# Changing an antibody Fv against ribonuclease Z

The target is ribonuclease Z from Flavobacteriia: MIIEKTDIATVIRNEKLSILDFFSNFSKNYAKFKNENLILDFSKSKGVDKENILLFLPIVKQHKNNGRSIVIILNEIEADNFPDEIIVVPTLVEGIDIIEMENIERDLGF

The starting Fv, numbered sequentially along each chain, is: VH: QVQLQQSGPDVVRPGVSVKISCKGSGYTFTKHKMHWVKQSHAKSLEWIGVISPKNGKTKYNQKFKGKAAITVDKSSSTAYLELARLTSEDSAIYYCASFIVSKFKTYWGQGTSVTVSS VL: DIVLTQSPATLSVTPGDSVSLSCRASQTIRVSLHWYQQKSHESPRLLIKYATRRESGIPSRFSGSGSGTDFTLSINSVETEDFGMYFCQQPKGLEWTFGAGTKLELK

Predicted starting complex, target first:
Amino acid sequence: MIIEKTDIATVIRNEKLSILDFFSNFSKNYAKFKNENLILDFSKSKGVDKENILLFLPIVKQHKNNGRSIVIILNEIEADNFPDEIIVVPTLVEGIDIIEMENIERDLGF
Amino acid sequence: QVQLQQSGPDVVRPGVSVKISCKGSGYTFTKHKMHWVKQSHAKSLEWIGVISPKNGKTKYNQKFKGKAAITVDKSSSTAYLELARLTSEDSAIYYCASFIVSKFKTYWGQGTSVTVSS
Amino acid sequence: DIVLTQSPATLSVTPGDSVSLSCRASQTIRVSLHWYQQKSHESPRLLIKYATRRESGIPSRFSGSGSGTDFTLSINSVETEDFGMYFCQQPKGLEWTFGAGTKLELK
Repeated sequence: MIIEKTDIATVIRNEKLSILDFFSNFSKNYAKFKNENLILDFSKSKGVDKENILLFLPIVKQHKNNGRSIVIILNEIEADNFPDEIIVVPTLVEGIDIIEMENIERDLGF
Repeated sequence: QVQLQQSGPDVVRPGVSVKISCKGSGYTFTKHKMHWVKQSHAKSLEWIGVISPKNGKTKYNQKFKGKAAITVDKSSSTAYLELARLTSEDSAIYYCASFIVSKFKTYWGQGTSVTVSS
Repeated sequence: DIVLTQSPATLSVTPGDSVSLSCRASQTIRVSLHWYQQKSHESPRLLIKYATRRESGIPSRFSGSGSGTDFTLSINSVETEDFGMYFCQQPKGLEWTFGAGTKLELK
């Protein structure tokens, strides 16, 4: 896992692991990230399918209940194939834009 | 399927008010903001304001303060736009629209025509 | 406050022509710019989201480019069904901003 902290979010990238191995590592270390906005970047990941992404649903729900954003970057799966809680966008720039929008909404009580 | 279904056209006299409805279906209504947009006879689009259905909080374009009131009924998944003290300048098509974050897309209602006839 | 300036106001073309429509933002909006088509008596139809991403079901003759402040919608080989209004929209934050539109019409 490659970790980059930005003003808006912590970006956690997978380049070399299977999604299962990434999920295991991320889940083990989740306490470190629970109070941050997160971007999980799978744009360079191979063999990612819908079932792999659905593994994250419990953590996504927990993270949103904590009042923080979590967005997944994946450029080959249509977003409307997932539950409403899971936000998948194709690029990092779009992920950052979503998080900025959600921050404004939270700050203003929307 | 995400759908925003608006009430039918209104023809009204100057000085009265009108209330337009927008029913949302195919998504979680309370999790997404609802916007209202005016399209006048000049074809320009003007943002009127936004409401959070979760808590009823609103923000308006300054131009429409005192003219427009946006409300929701969570139990019917319906947003409303009320326009007060109508004049001929209020004759327009009014759209509801919502950005559904999980779909990464804005959905639009079909529009409601308001004609102020004197 | 972000202002979107569309140009030209009107394009008069013959089917088969290729055209470009401009939208300029008063400050950087990165890629947060959508393009809509609107035909008479219809609601706006999303063509391009986030500057370059063609919406599902939109013909490949439509394409978007640009980032920051300067954005372009291109139509390669205009068809008769393409005549109508084209709007750019910035959806950032709570407040939406629209360009005034470009009318694409038969010459």

All structures and binding outcomes here are computed predictions, not measurements.

## Step 1: VL Arg53Ile

VL Arg53 rests against target Pro90. With isoleucine there, predicted affinity is neither raised nor lowered, so the starting design remains the reference, the best design so far. Isoleucine only grazes target Glu94, suggesting that the proline contact contributes little.

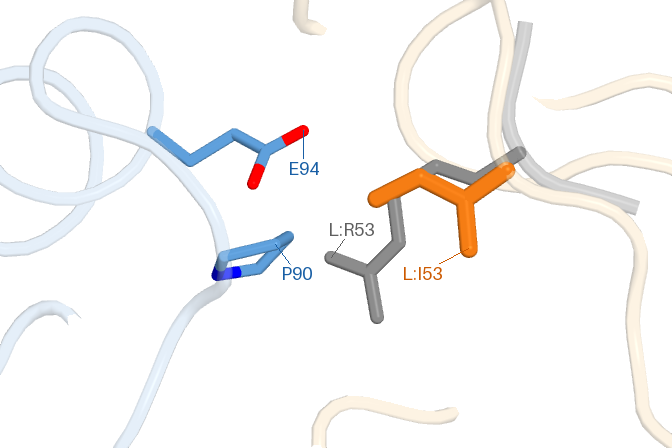
VL Arg53Ile is shown with the old side chain gray, the new one orange, and target Pro90 and Glu94 blue. Throughout, dashed lines are the polar contacts of just the one model drawn; the text follows the consensus of the predictions, so the two can differ.

## Step 2: VH Tyr27Phe and Val101Lys

VH Tyr27 brushes target Asp84, and VH Val101 packs against target Ile87. The variant is predicted to bind better and becomes the reference.

VH Lys101 keeps that packing and adds salt bridges to Glu102 and Glu105 on the target's acidic helix, while VH Phe27 gains nothing. Lysine's long stem and positive tip plausibly explain the gain, though neither change is tested alone.

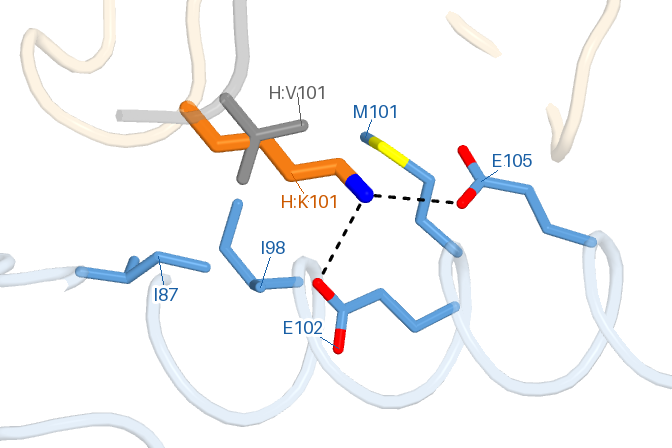
VH Val101Lys appears with target Ile87, Ile98, Met101, Glu102 and Glu105.

## Step 3: VH Lys57Gly

VH Lys57 hydrogen-bonds to the target's Leu108 backbone and lies against its Gly109 and Phe110. The glycine variant is the weaker binder in the predictions. Glycine scarcely reaches target Phe110, so leaving the target's tail less covered is the likely cost.

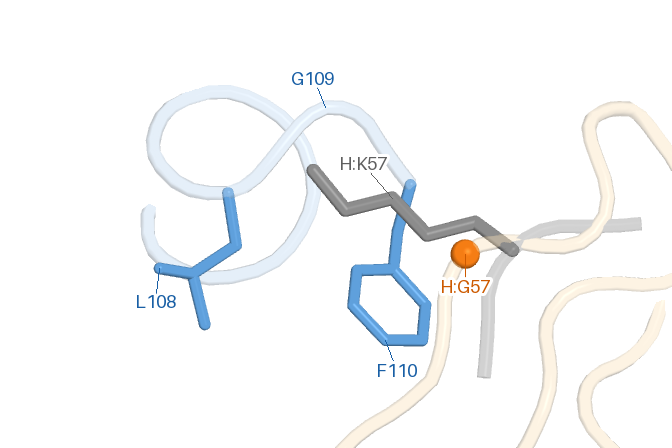
VH Lys57Gly appears with target Leu108, Gly109 and Phe110.

## Step 4: VH Lys101Arg and VL Val31Gln

VH Lys101 bridges target Glu102 and Glu105, and VL Val31 sits on target Val93. Together, the changes make predicted binding weaker. Arginine keeps both salt bridges, but glutamine largely loses the valine contact. Either arginine's bulk or the lost hydrophobic packing could be responsible.

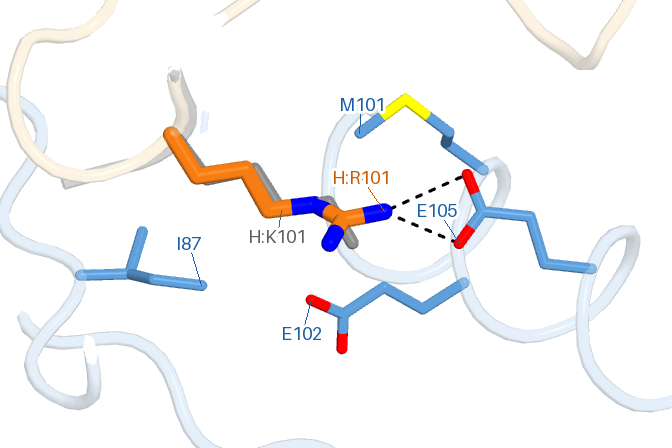
VH Lys101Arg appears with target Ile87, Met101, Glu102 and Glu105.

## Step 5: VL Val31Trp

Consider tryptophan in place of VL Val31, which contacts target Val93. Predicted affinity stays about level, and the reference stands. The ring reaches both Val93 and Ile96 of the target, but packing shifts elsewhere, perhaps offsetting the extra contact.

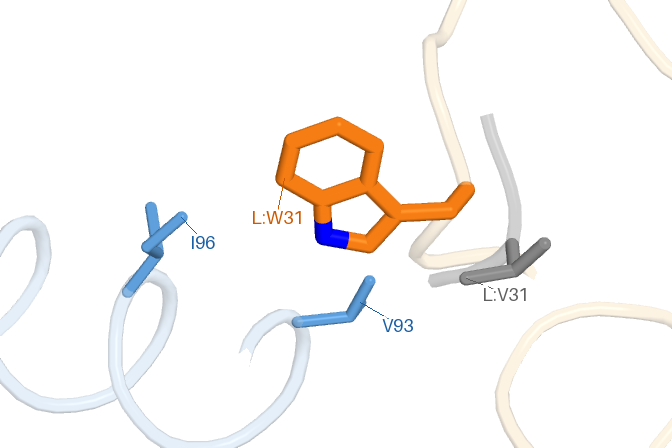
VL Val31Trp appears with target Val93 and Ile96.

## Step 6: VH Ser52His and VL Arg30Tyr

VH Ser52 lies against target Phe110, and VL Arg30 pairs with target Glu100. This variant is expected to bind worse than the reference. Histidine still meets the phenylalanine, while tyrosine finds no lasting partner. Since VL Lys92 takes over the salt bridge, crowding by histidine may be the larger problem.

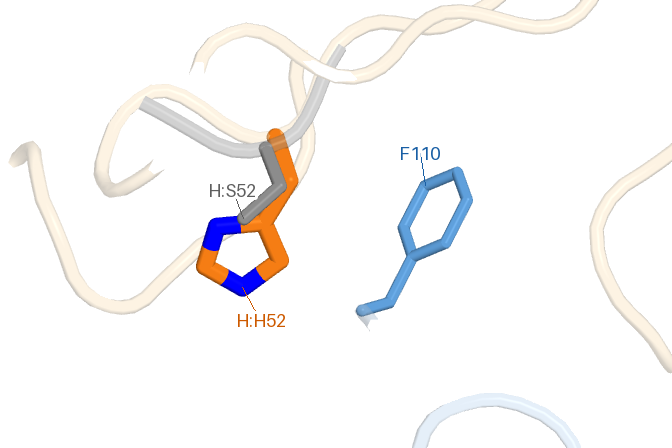
VH Ser52His appears with target Phe110.

## Step 7: VH Lys101Arg and VL Lys49Asp

VH Lys101 pairs with two target glutamates, while framework residue VL Lys49 skims target Glu94. The variant is modelled as the weaker binder. Arginine now bridges only to target Glu102, and aspartate adds negative charge near an acidic surface without making steady contact. Both arginine variants lose ground, but each carries a second change.

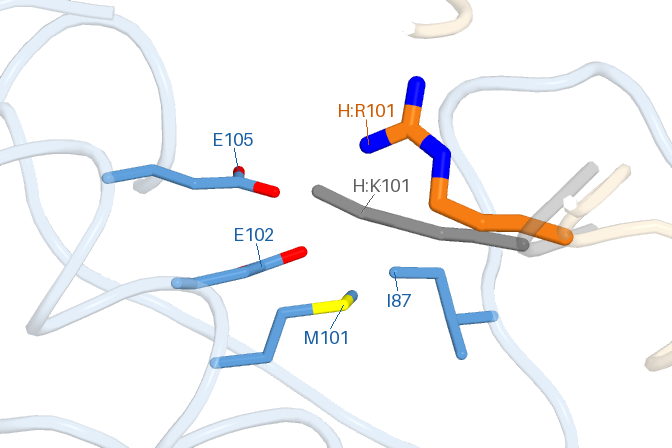
VH Lys101Arg appears with target Ile87, Met101, Glu102 and Glu105.

## Step 8: VH Lys31Asn

VH Lys31, in CDR-H1, forms a salt bridge with target Glu85. Asparagine makes predicted binding stronger and joins the reference.

The bridge disappears, and asparagine only brushes target Asp84. Elsewhere, packing is gained on target Ile98 and Leu108 and lost on target Val93 and Gly109. These contacts don't clearly explain the improvement.

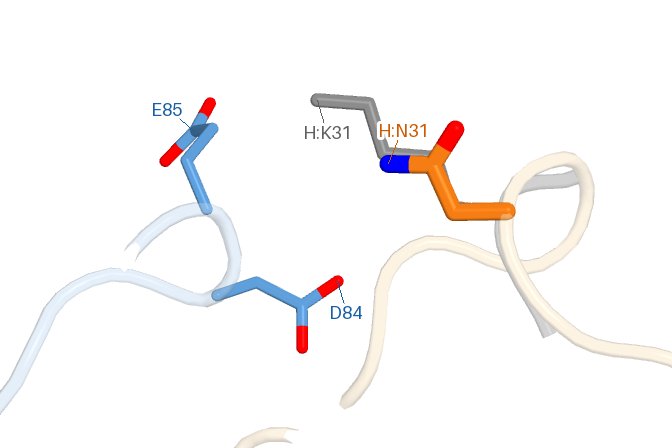
VH Lys31Asn appears with target Asp84 and Glu85.

## Step 9: VH His32Phe and VL Gly93Leu

Consider two marginal contacts: VH His32 with target Asp84, and VL Gly93 with target Ile104. Changing both leaves predicted affinity about the same, so neither change is kept. Phenylalanine packs against the aspartate, leucine stays peripheral, and VL Lys92 gains salt bridges to target Asp97 and Glu100. Apparently these additions count for little.

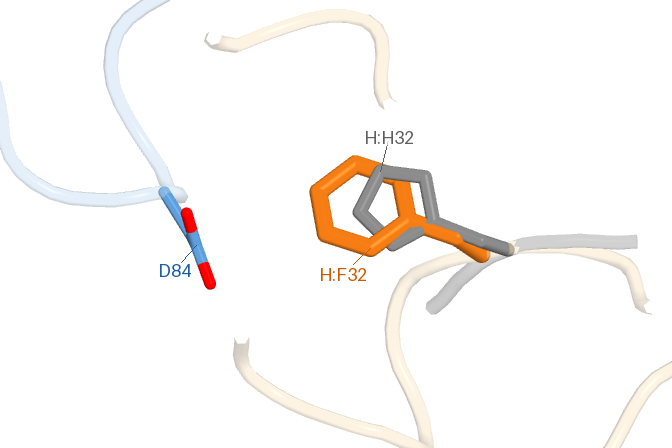
VH His32Phe appears with target Asp84.

## Step 10: VH His32Phe, Phe99Ala and Ile100Leu

VH Phe99 covers Ile98 and Met101 on the target helix, while VH His32 and Ile100 graze target Asp84. The variant is predicted to bind worse. VH Phe32 again meets the aspartate, but neither alanine nor leucine holds a contact. Uncovering the helix's hydrophobic patch is the likeliest cause.

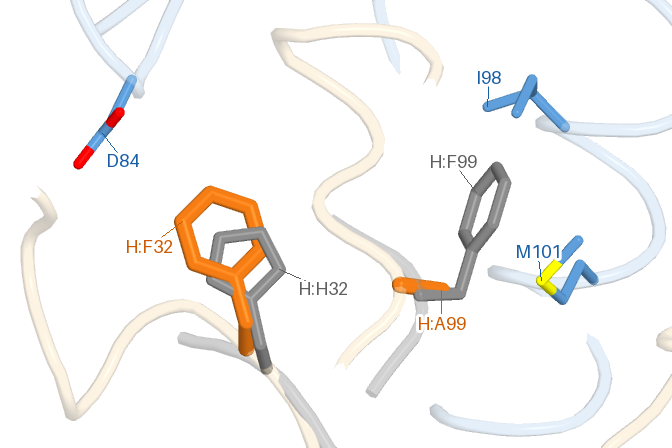
VH Phe99Ala and His32Phe appear with target Asp84, Ile98 and Met101.

## Step 11: VH Thr58Trp, VH Phe104Asn and VL Pro91Ile

VH Phe104 packs against target Val89, Glu94 and Ile98. VH Thr58 skims target Phe110, and VL Pro91 has no stable contact. The variant is the stronger binder by prediction, and all three changes carry forward.

The new contacts are all light: tryptophan with target Phe110, asparagine with target Ala79, Val88 and Val89, and isoleucine with target Met101. They leave the gain unexplained.

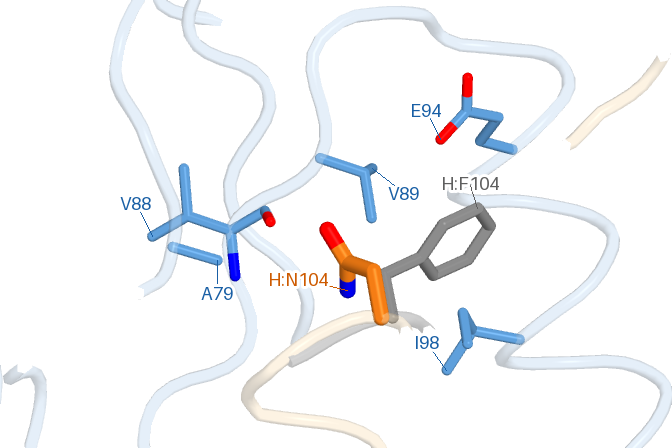
VH Phe104Asn appears with target Ala79, Val88, Val89, Glu94 and Ile98.

## Step 12: VH Ser102Gly and VL Arg30Glu

VH Ser102 hydrogen-bonds to target Asp84, and VL Arg30 bridges target Asp97 and Glu100. The changes make no real difference to predicted binding and are dropped. Those bonds vanish, and glutamate sits near the like-charged target Glu100. Both positions seem tolerant, though a new backbone hydrogen bond from VH Thr28 to target Asp84 may compensate.

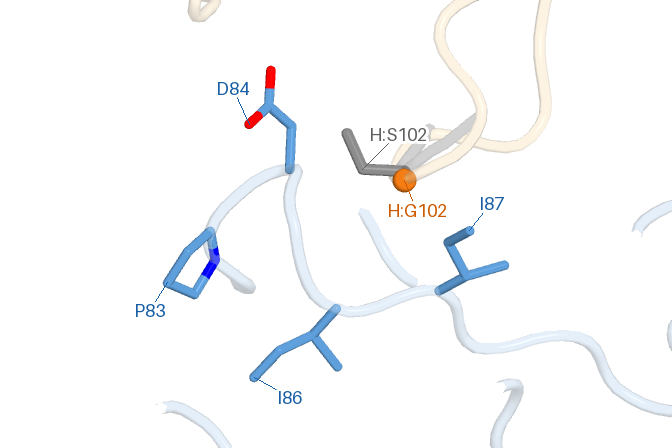
VH Ser102Gly appears with target Pro83, Asp84, Ile86 and Ile87.

## Step 13: VH Met34Ile and Lys105Ala

Consider VH Met34 and Lys105, neither in steady contact with the target. Replacing them raises predicted affinity, giving a new reference. The replacements also stay clear of the target, yet VL Val31 and Ser32 gain backbone hydrogen bonds to target Asp97. An indirect shift in how the loops sit is plausible.

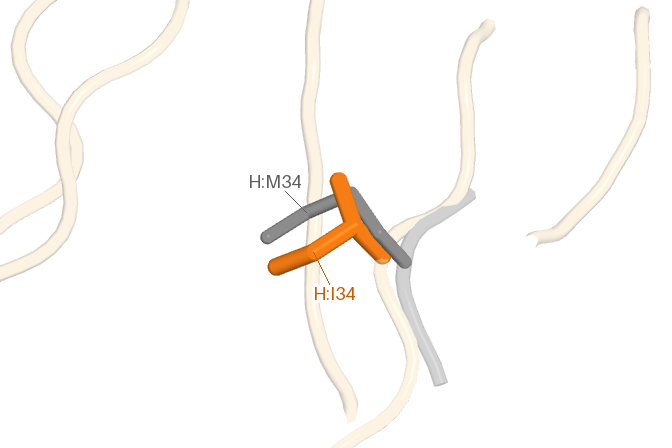
VH Met34Ile appears with no target residue near enough to draw.

## Step 14: VH Ser102Asn, VH Asn104Gly and VL Tyr50Trp

VH Ser102 bonds to target Asp84, VH Asn104 skims the target's strand, and VL Tyr50 rests on target Glu94 and Ile98. The variant is expected to bind worse.

VH Asn102 adds a hydrogen bond to the target's Phe82 backbone, tryptophan adds packing on target Asp97, and glycine loses contact. Glycine may loosen CDR-H3, or the larger residues may fit poorly.

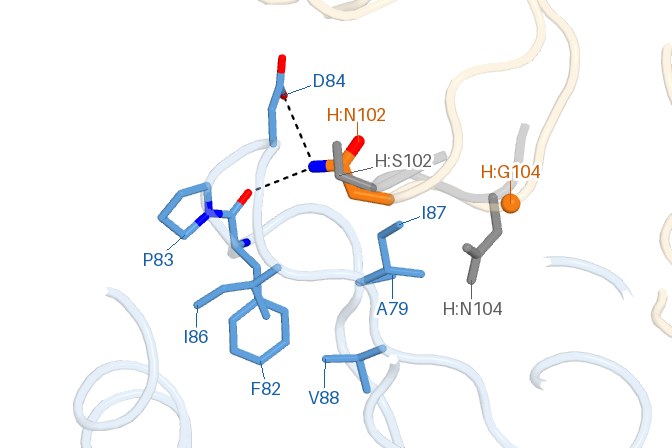
VH Ser102Asn and Asn104Gly appear with target residues including Phe82, Asp84, Ile87 and Val88.

## Step 15: VH Ser52Val

VH Ser52 sits against target Phe110. The valine variant is predicted to be a far weaker binder than the reference.

Valine still touches the ring, but VH Lys33 no longer does, and VH Asn31 and His32 lose hydrogen bonds to target Asp84. As with histidine in step 6, a side chain larger than serine may disturb a tight fit.

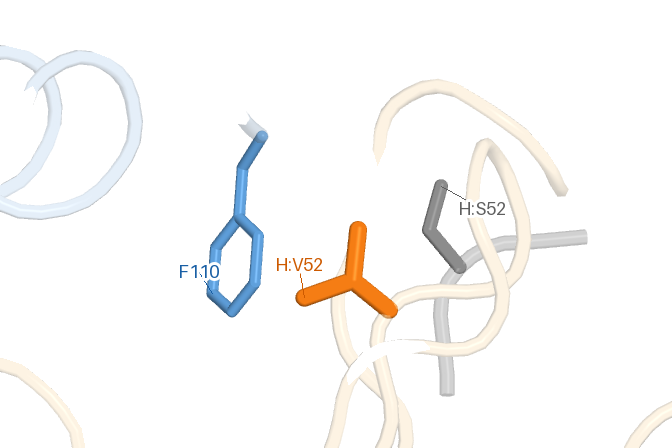
VH Ser52Val appears with target Phe110.

## Step 16: VH Asn104Gln

VH Asn104 lightly touches target Ala79 and the target strand from Ile87 to Val89. Glutamine leaves predicted binding essentially unchanged and is not kept. It hydrogen-bonds to the target's Val88 backbone and packs against its Val89, but ordering a longer polar side chain may cancel the benefit.

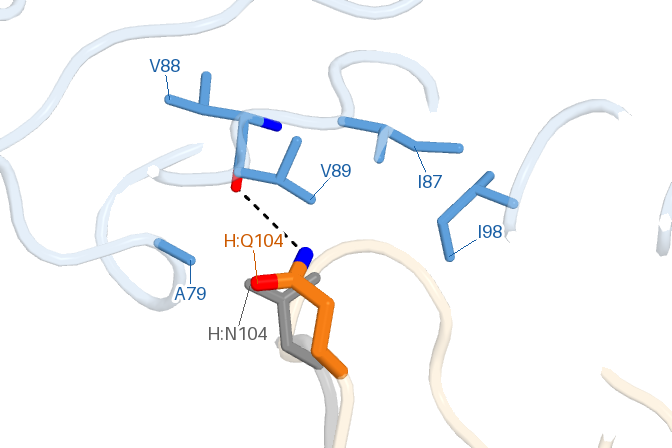
VH Asn104Gln appears with target Ala79, Ile87, Val88, Val89 and Ile98.

## Step 17: VL Arg30Gln, Tyr50Asn and Leu94Arg

VL Arg30 pairs with target Asp97, VL Tyr50 covers target Glu94 and Ile98, and VL Leu94 nestles against target Glu105, Leu108 and Phe110. With all three changed, predicted affinity is sharply lowered.

Glutamine loses the salt bridge, asparagine engages only target Glu94, and arginine retains only target Leu108. Given the tolerance at VL position 30 in step 12, lost hydrophobic packing at the other two sites is the likelier cause.

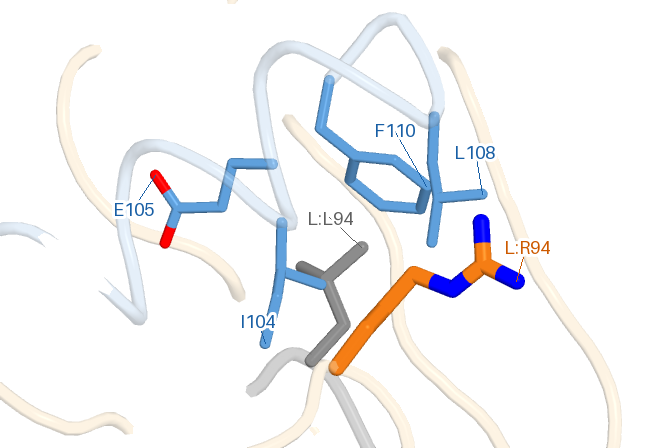
VL Leu94Arg appears with target Ile104, Glu105, Leu108 and Phe110.

## Step 18: VH Lys33Leu and VL Ile91Met

VH Lys33 bridges to target Glu105 and touches target Phe110, while VL Ile91 now packs against target Met101. The variant is predicted to bind about equally, so the reference stands. Leucine keeps lysine's packing without the bridge, and methionine loses contact. New polar contacts elsewhere, including VH Lys103 with target Asp80, may compensate.

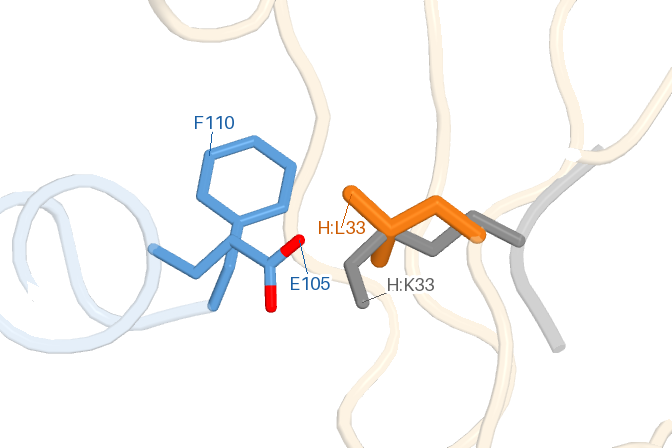
VH Lys33Leu appears with target Glu105 and Phe110.

## The final design and what the target wants

The best design comes from step 13 and is predicted to bind far better than the start, with a confidently modelled interface. It carries VH Tyr27Phe, Lys31Asn, Met34Ile, Thr58Trp, Val101Lys, Phe104Asn and Lys105Ala, plus VL Pro91Ile.

Its sequence is: VH: QVQLQQSGPDVVRPGVSVKISCKGSGFTFTNHKIHWVKQSHAKSLEWIGVISPKNGKWKYNQKFKGKAAITVDKSSSTAYLELARLTSEDSAIYYCASFIKSKNATYWGQGTSVTVSS VL: DIVLTQSPATLSVTPGDSVSLSCRASQTIRVSLHWYQQKSHESPRLLIKYATRRESGIPSRFSGSGSGTDFTLSINSVETEDFGMYFCQQIKGLEWTFGAGTKLELK

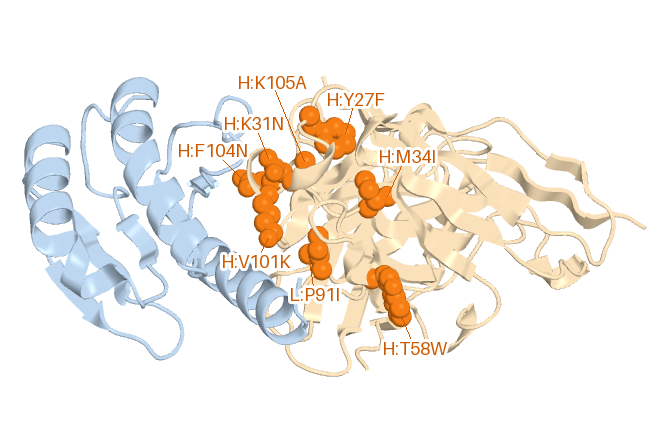
The final complex shows the target in pale blue, the binder in pale orange and the changed side chains as orange spheres.

The predictions favor a binder that matches both the acidic and the hydrophobic parts of the target helix. VH Lys101 supplies positive charge for target Glu102 and Glu105, and VL residues 30 to 32 offer hydrogen bonds and charge to target Asp97. The aromatic VH Phe99 and VL Tyr50 between them cover target Ile98 and Met101.

Around target Phe110, they favor a small serine at VH 52, a long side chain at VH 57 and a hydrophobic leucine at VL 94. Near target Asp84, they prefer asparagine to lysine at VH 31.

The clearest things to avoid are enlarging VH Ser52 and stripping VH Lys57 to glycine. Combined changes also caution against removing the aromatics at VH 99 and VL 50, or placing arginine at VH 101 or VL 94. An extra contact or salt bridge does not by itself promise stronger predicted binding.